User: A loop proline sits in the binding site of my target, a RelE/ParE family toxin from a type II toxin-antitoxin system of Actinomycetes.

Target: MSWAVRYAPRAAKALRKLDKPVARRVTDAMHRLAEREDPASACKALSGPLVGMWRLRVGDYRVIMDIRRSELIIIALDVGHRSTAYDD

Starting nanobody: ELQLVESGGGLVQAGGSLTVSCAASGFTFSDYAMGWSRQAPGKERELVAAINQIGRTNYADTVKGRFTISRDNAKNTLYLQMNSLKPEDTAMYYCAKYDPFSDYAKAYWGQGTQVTVSG

Structure prediction before any mutation:
Amino acid sequence: MSWAVRYAPRAAKALRKLDKPVARRVTDAMHRLAEREDPASACKALSGPLVGMWRLRVGDYRVIMDIRRSELIIIALDVGHRSTAYDD
Amino acid sequence: ELQLVESGGGLVQAGGSLTVSCAASGFTFSDYAMGWSRQAPGKERELVAAINQIGRTNYADTVKGRFTISRDNAKNTLYLQMNSLKPEDTAMYYCAKYDPFSDYAKAYWGQGTQVTVSG
């Protein structure tokens, strides 16, 4: 049983801004995630105010996603670099 | 410039209801998880309710069944409907915008609106 991967507009826009090899690494990681019986087991469940969403680490990048078990769909919501908030 | 402006606080009798609002500007509101936290004098700030960009909600156990968070993406406004209010709900209520890429859900806070429950 395999999962579908979808990219919300914001995540798709973020991917288009990345260097092509980086974007490929992210999309390849998402496809590998979708091959798992339980994709959530490979992700960090977000907590507190972000509960209900999941995060996948891909090198220095993070993918925020909605994992819908009833539909077998993983929706990438956003993609971002972990260190940009603290670098001037 | 990013701004979060809370309003609607006030004095209410125990058992009463109140709605607080947060007007957001300076960012694409629908792209972010938003929430309400509260801080009573001498206590730490605590999460009350949150609603993420896909509409999923989370509530503190102490408010479940009494409080309802909602958002109006067309008006860039976050709401908290508070029913069956208790004196222990007395606090400054803060609107928050959350950064999903921070390990600790780093937040941008508003100035707060005071809710006082008497009685």

How do they meet?

Model: That proline, target P49, lies against binder L47, A50, Y98 and A105. Binder I54, P100 and F101 cover neighbouring strands, while CDR1 meets target R10 on a helix. Numbering is sequential along each chain. All structures and outcomes here are computed estimates, not measurements.

User: Is binding impaired by the binder mutations N52Q and Y108P?

Model: No, it's predicted to improve, making this the parent sequence for the next round. The longer Q52 keeps contact with target M53 and adds hydrogen bonds to the target backbone at P49 and V51. Position 108 has no steady contact either way, though either mutation could contribute.

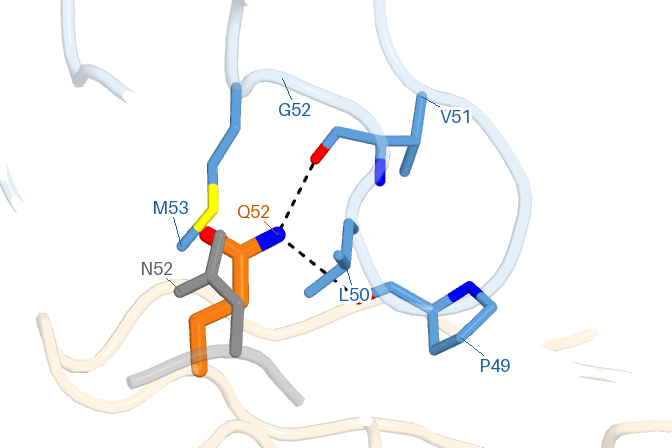
N52Q beside target residues P49 to M53, with the old side chain gray, the new orange and the target blue. These views use one predicted model apiece and draw its polar contacts as dashes; the text goes by what most predictions agree on, which may be fewer bonds.

User: Is A50T with Y98W a downgrade?

Model: Yes, a large predicted downgrade. Both positions still touch target P49 and W98 adds target L50, but binder Q52 loses both hydrogen bonds. The extra bulk may unseat the loop.

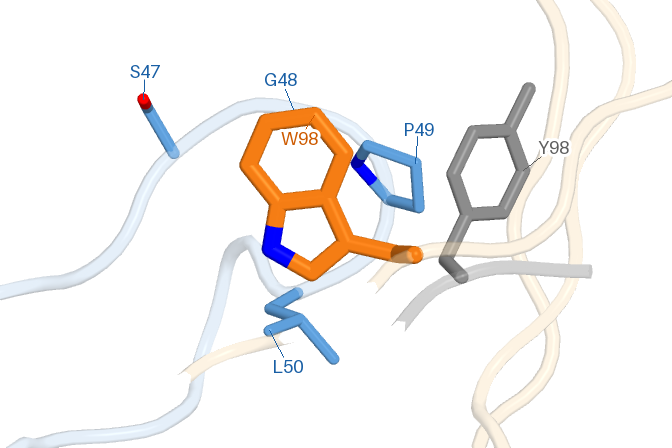
Y98W beside target residues S47 to L50.

User: Does Q52N with Y104S retain, exceed or fall short of the parent's binding?

Model: It falls short in the prediction. N52 keeps only the hydrogen bond to target V51, and serine loses the tyrosine's packing against target P49 and L50.

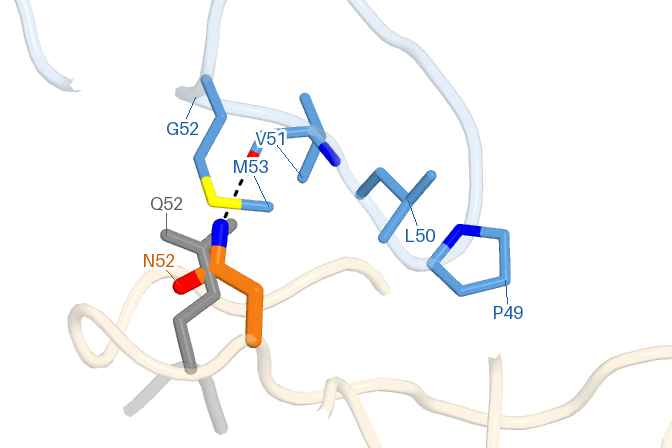
Q52N beside target residues P49 to M53.

User: Does Y104D alone make it bind better?

Model: No, it's expected to bind worse. Aspartate makes no lasting contact where the ring covered target P49 and L50, suggesting this nonpolar patch needs covering.

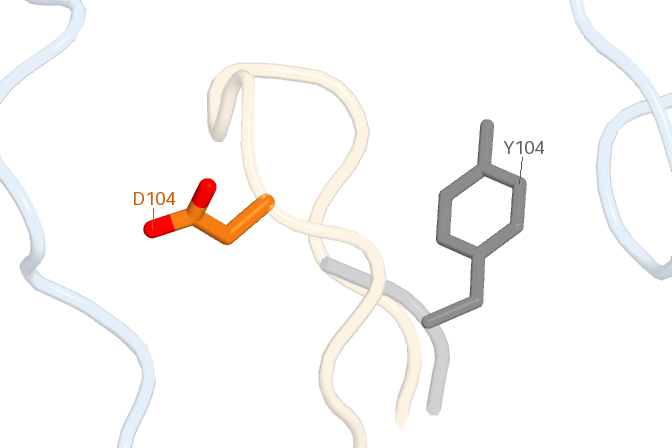
Y104D, with the old binder laid onto the new pose and no target residue near enough to draw.

User: Imagine the parent with Q52N and I54V. How would affinity compare?

Model: Predicted affinity is higher, and both mutations carry forward. N52 trades its loop hydrogen bonds for one to target D66. V54 still touches target D66 and L77, adds I75, and bonds through its backbone to target R68. Neither mutation can take sole credit.

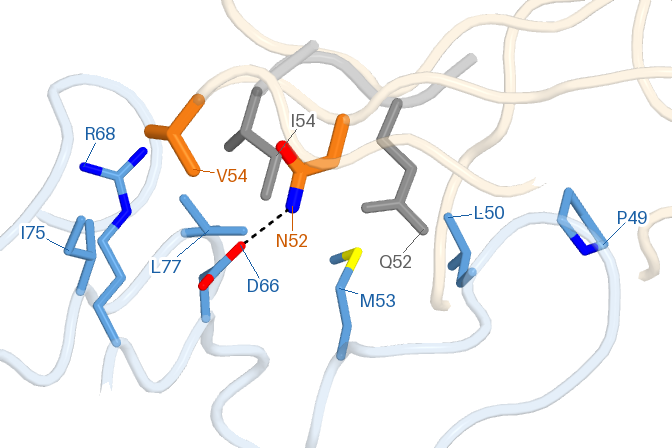
I54V and Q52N among target M53, D66, R68, I75 and L77.

User: Is binding impaired by N52H?

Model: Yes, modelled binding is impaired. Histidine bonds to the target backbone at P49 and V51 but gives up target D66, while binder V54 and R56 each lose a hydrogen bond. More loop contact apparently doesn't compensate.

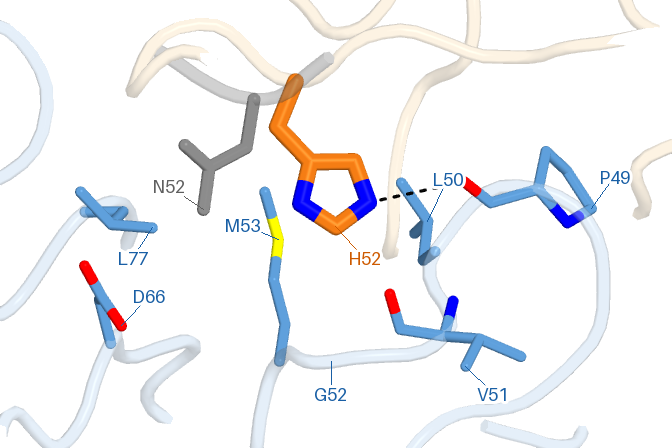
N52H with target P49 to M53, D66 and L77.

User: Should D103I with Y104D count as a downgrade?

Model: Yes, a large one by prediction. I103 rests against target Y86, which aspartate only grazed, but position 104 lets go of target P49 and L50, and CDR2 loses hydrogen bonds.

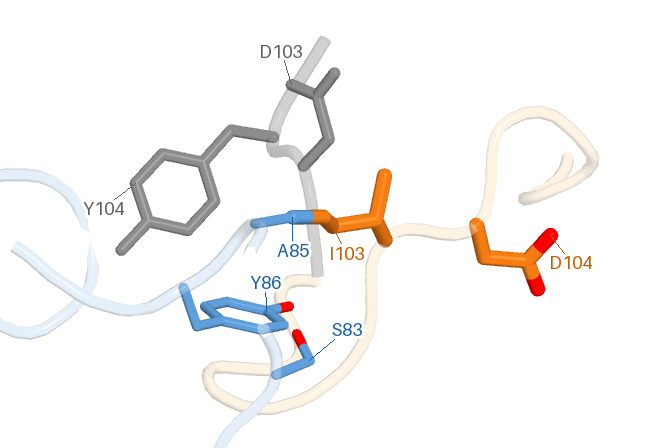
D103I and Y104D near target S83, A85 and Y86, with the old binder laid onto the new pose.

User: Does F101Q with D103W match, exceed or fall short of the parent?

Model: It's predicted to fall far short. Q101 hydrogen-bonds to target D78 but loses the ring's contact with target V79. W103 reaches target L46, and the binder shifts. Either mutation could be responsible.

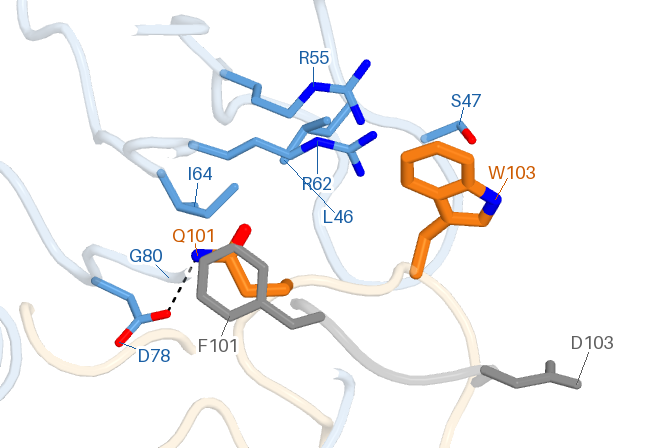
F101Q and D103W among target L46, I64, D78 and G80.

User: Quick question: does Q53K improve binding?

Model: No, computed binding is far worse. Glutamine lay against target L77, where a charge may be unwelcome, but the lysine variant has no reliable pose, so contacts can't settle why.

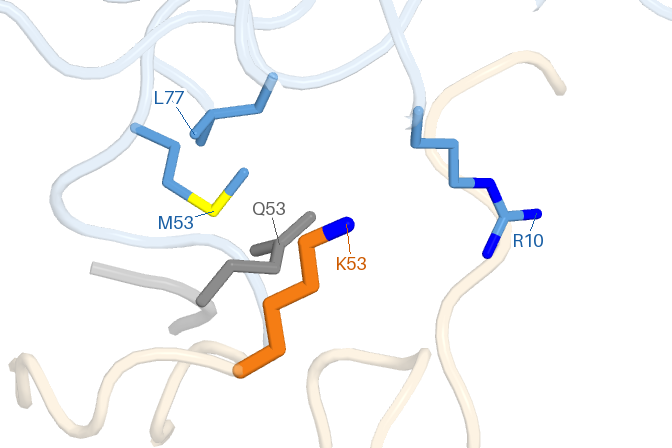
Q53K with target R10, M53 and L77.

User: Suppose only Q53M and D103I change. What happens to affinity?

Model: It's expected to be much lower. Binder residue 53 leaves target L77 for target L50 and M53, while I103 finds no steady partner. The pose shifts, breaking hydrogen bonds to target D66 and R68.

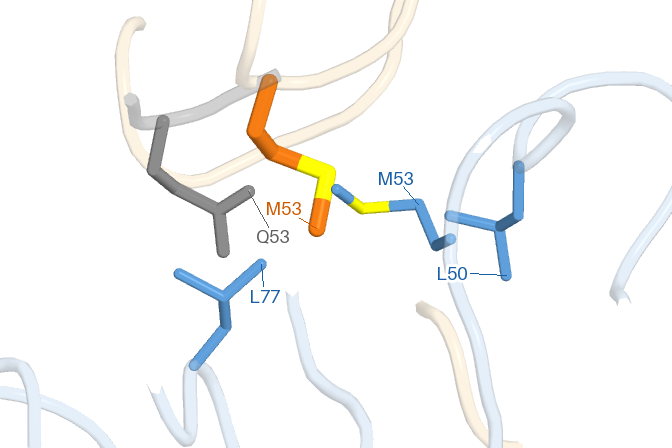
Q53M with target L50, M53 and L77.

User: Do V54D and D103F impair binding?

Model: Yes, severely in the prediction. The binder sits differently, with D54 forming a salt bridge to target R69 and F103 making no stable contact. Aspartate plausibly suits neither the nonpolar target I75 and L77 nor the acidic target D66, all of which valine touched.

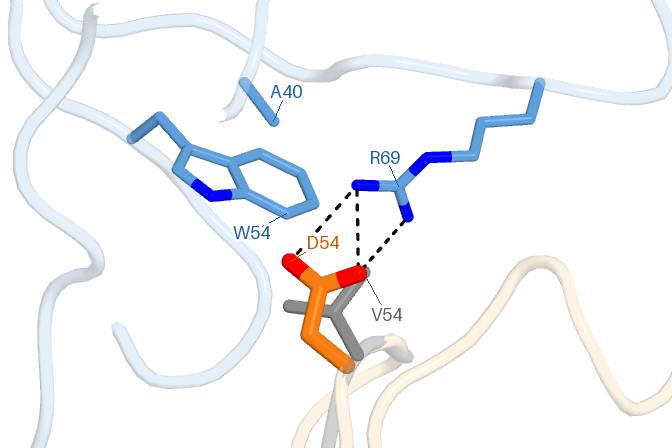
V54D near target A40, W54 and R69, with the old binder laid onto the new pose.

User: Would A33V be a downgrade?

Model: No, a predicted upgrade, and it joins the parent sequence. Alanine only brushed target L50, whereas valine nestles against target L50 and M53, probably filling a small hydrophobic gap.

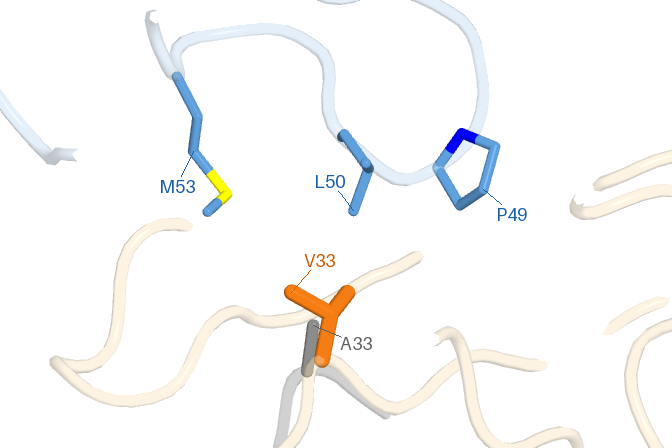
A33V beside target P49, L50 and M53.

User: Does V54I retain, exceed or fall short of that binding?

Model: It retains about the same modelled binding, so V54 stays. Both side chains touch target D66 and I75, and the extra carbon seems to add little.

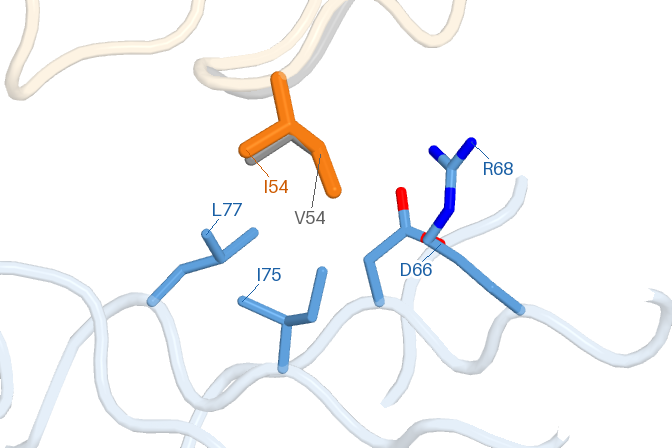
V54I with target D66, R68, I75 and L77.

User: Do F101K and S102F make it bind better?

Model: No, predicted binding drops. F101 spanned target R62, I64 and D78 to G80. Lysine keeps only D78 and brings its positive charge near target R10, while F102 gains no steady contact.

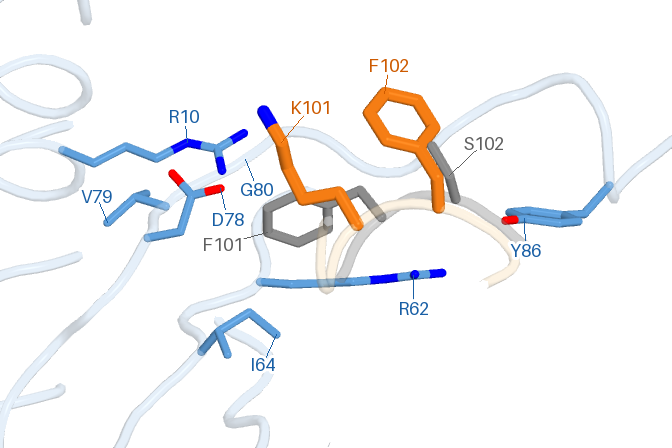
F101K and S102F among target R10, R62, I64, D78 and Y86.

User: Picture the parent with Y104D and P108Y. How does affinity compare?

Model: Computed affinity is much lower. Position 104 again loses target P49, and binder N52 loses its bond to target D66. Position 108 stays off the interface, so contacts don't explain any part it plays.

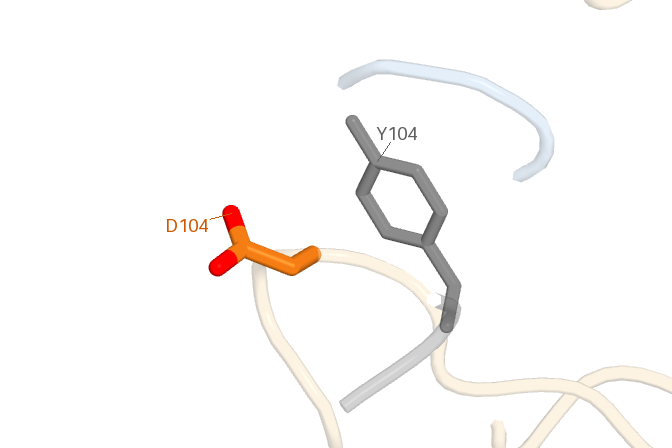
Y104D, with the old binder overlaid on the new pose and no target residue within drawing range.

User: Is binding impaired by D31W and Y32W?

Model: No, it's predicted to be preserved, and the parent stays unchanged. The salt bridge and hydrogen bond to target R10 disappear, but both tryptophans lie against that arginine and W31 adds target K13. Packing may offset the lost polar bonds.

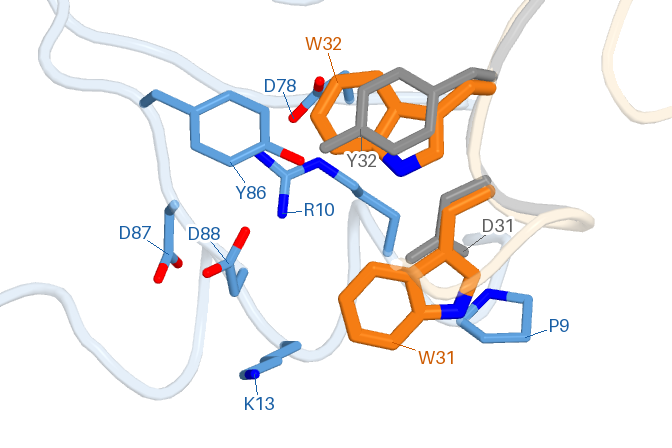
D31W and Y32W near target P9, R10 and K13.

User: Should R56Y be considered a downgrade?

Model: Yes, a large predicted downgrade. Tyrosine still touches target G52 but loses arginine's hydrogen bond to that backbone and its salt bridge to target D66. Here, packing seems a poor substitute.

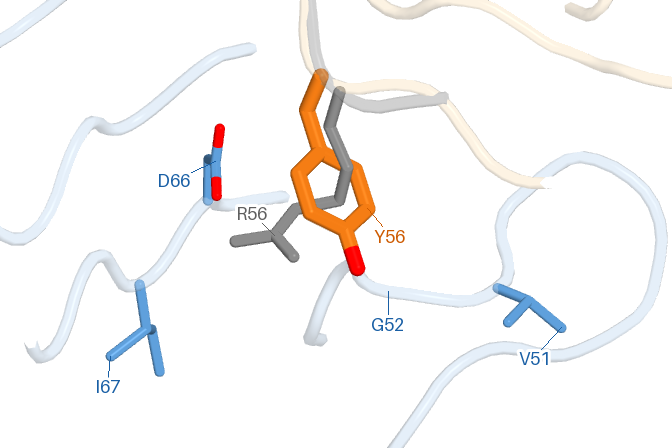
R56Y with target V51, G52, D66 and I67.

User: Which design ranks best overall?

Model: The one carrying A33V, I54V and Y108P. It's predicted to bind far better than the start, with a confidently modelled interface.

Its sequence: ELQLVESGGGLVQAGGSLTVSCAASGFTFSDYVMGWSRQAPGKERELVAAINQVGRTNYADTVKGRFTISRDNAKNTLYLQMNSLKPEDTAMYYCAKYDPFSDYAKAPWGQGTQVTVSG

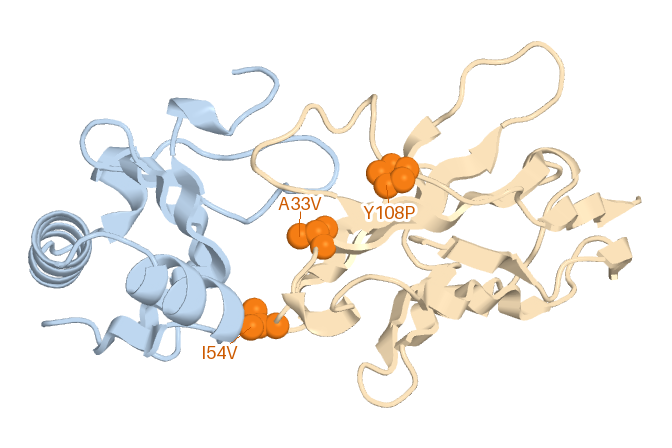
The final complex, with the target pale blue, the binder pale orange and side chains differing from the start as orange spheres.

User: What does this target want from a binder?

Model: The predictions favor nonpolar cover for the target loop at P49, L50 and M53, supplied by binder V33, Y98 and Y104. Around target D66, they favor binder R56 for a salt bridge, N52 for a hydrogen bond, and valine or isoleucine at 54. Binder Q53 and the ring of F101 cover the adjoining strands, while target R10 accepts either polar partners or tryptophans at binder 31 and 32.

They disfavor histidine at binder 52, lysine at 53, tyrosine at 56 and aspartate at 104. Enlarging 50 and 98, putting an acid at 54, replacing F101 or making 103 hydrophobic also looks unfavorable, though that evidence comes only from paired mutations.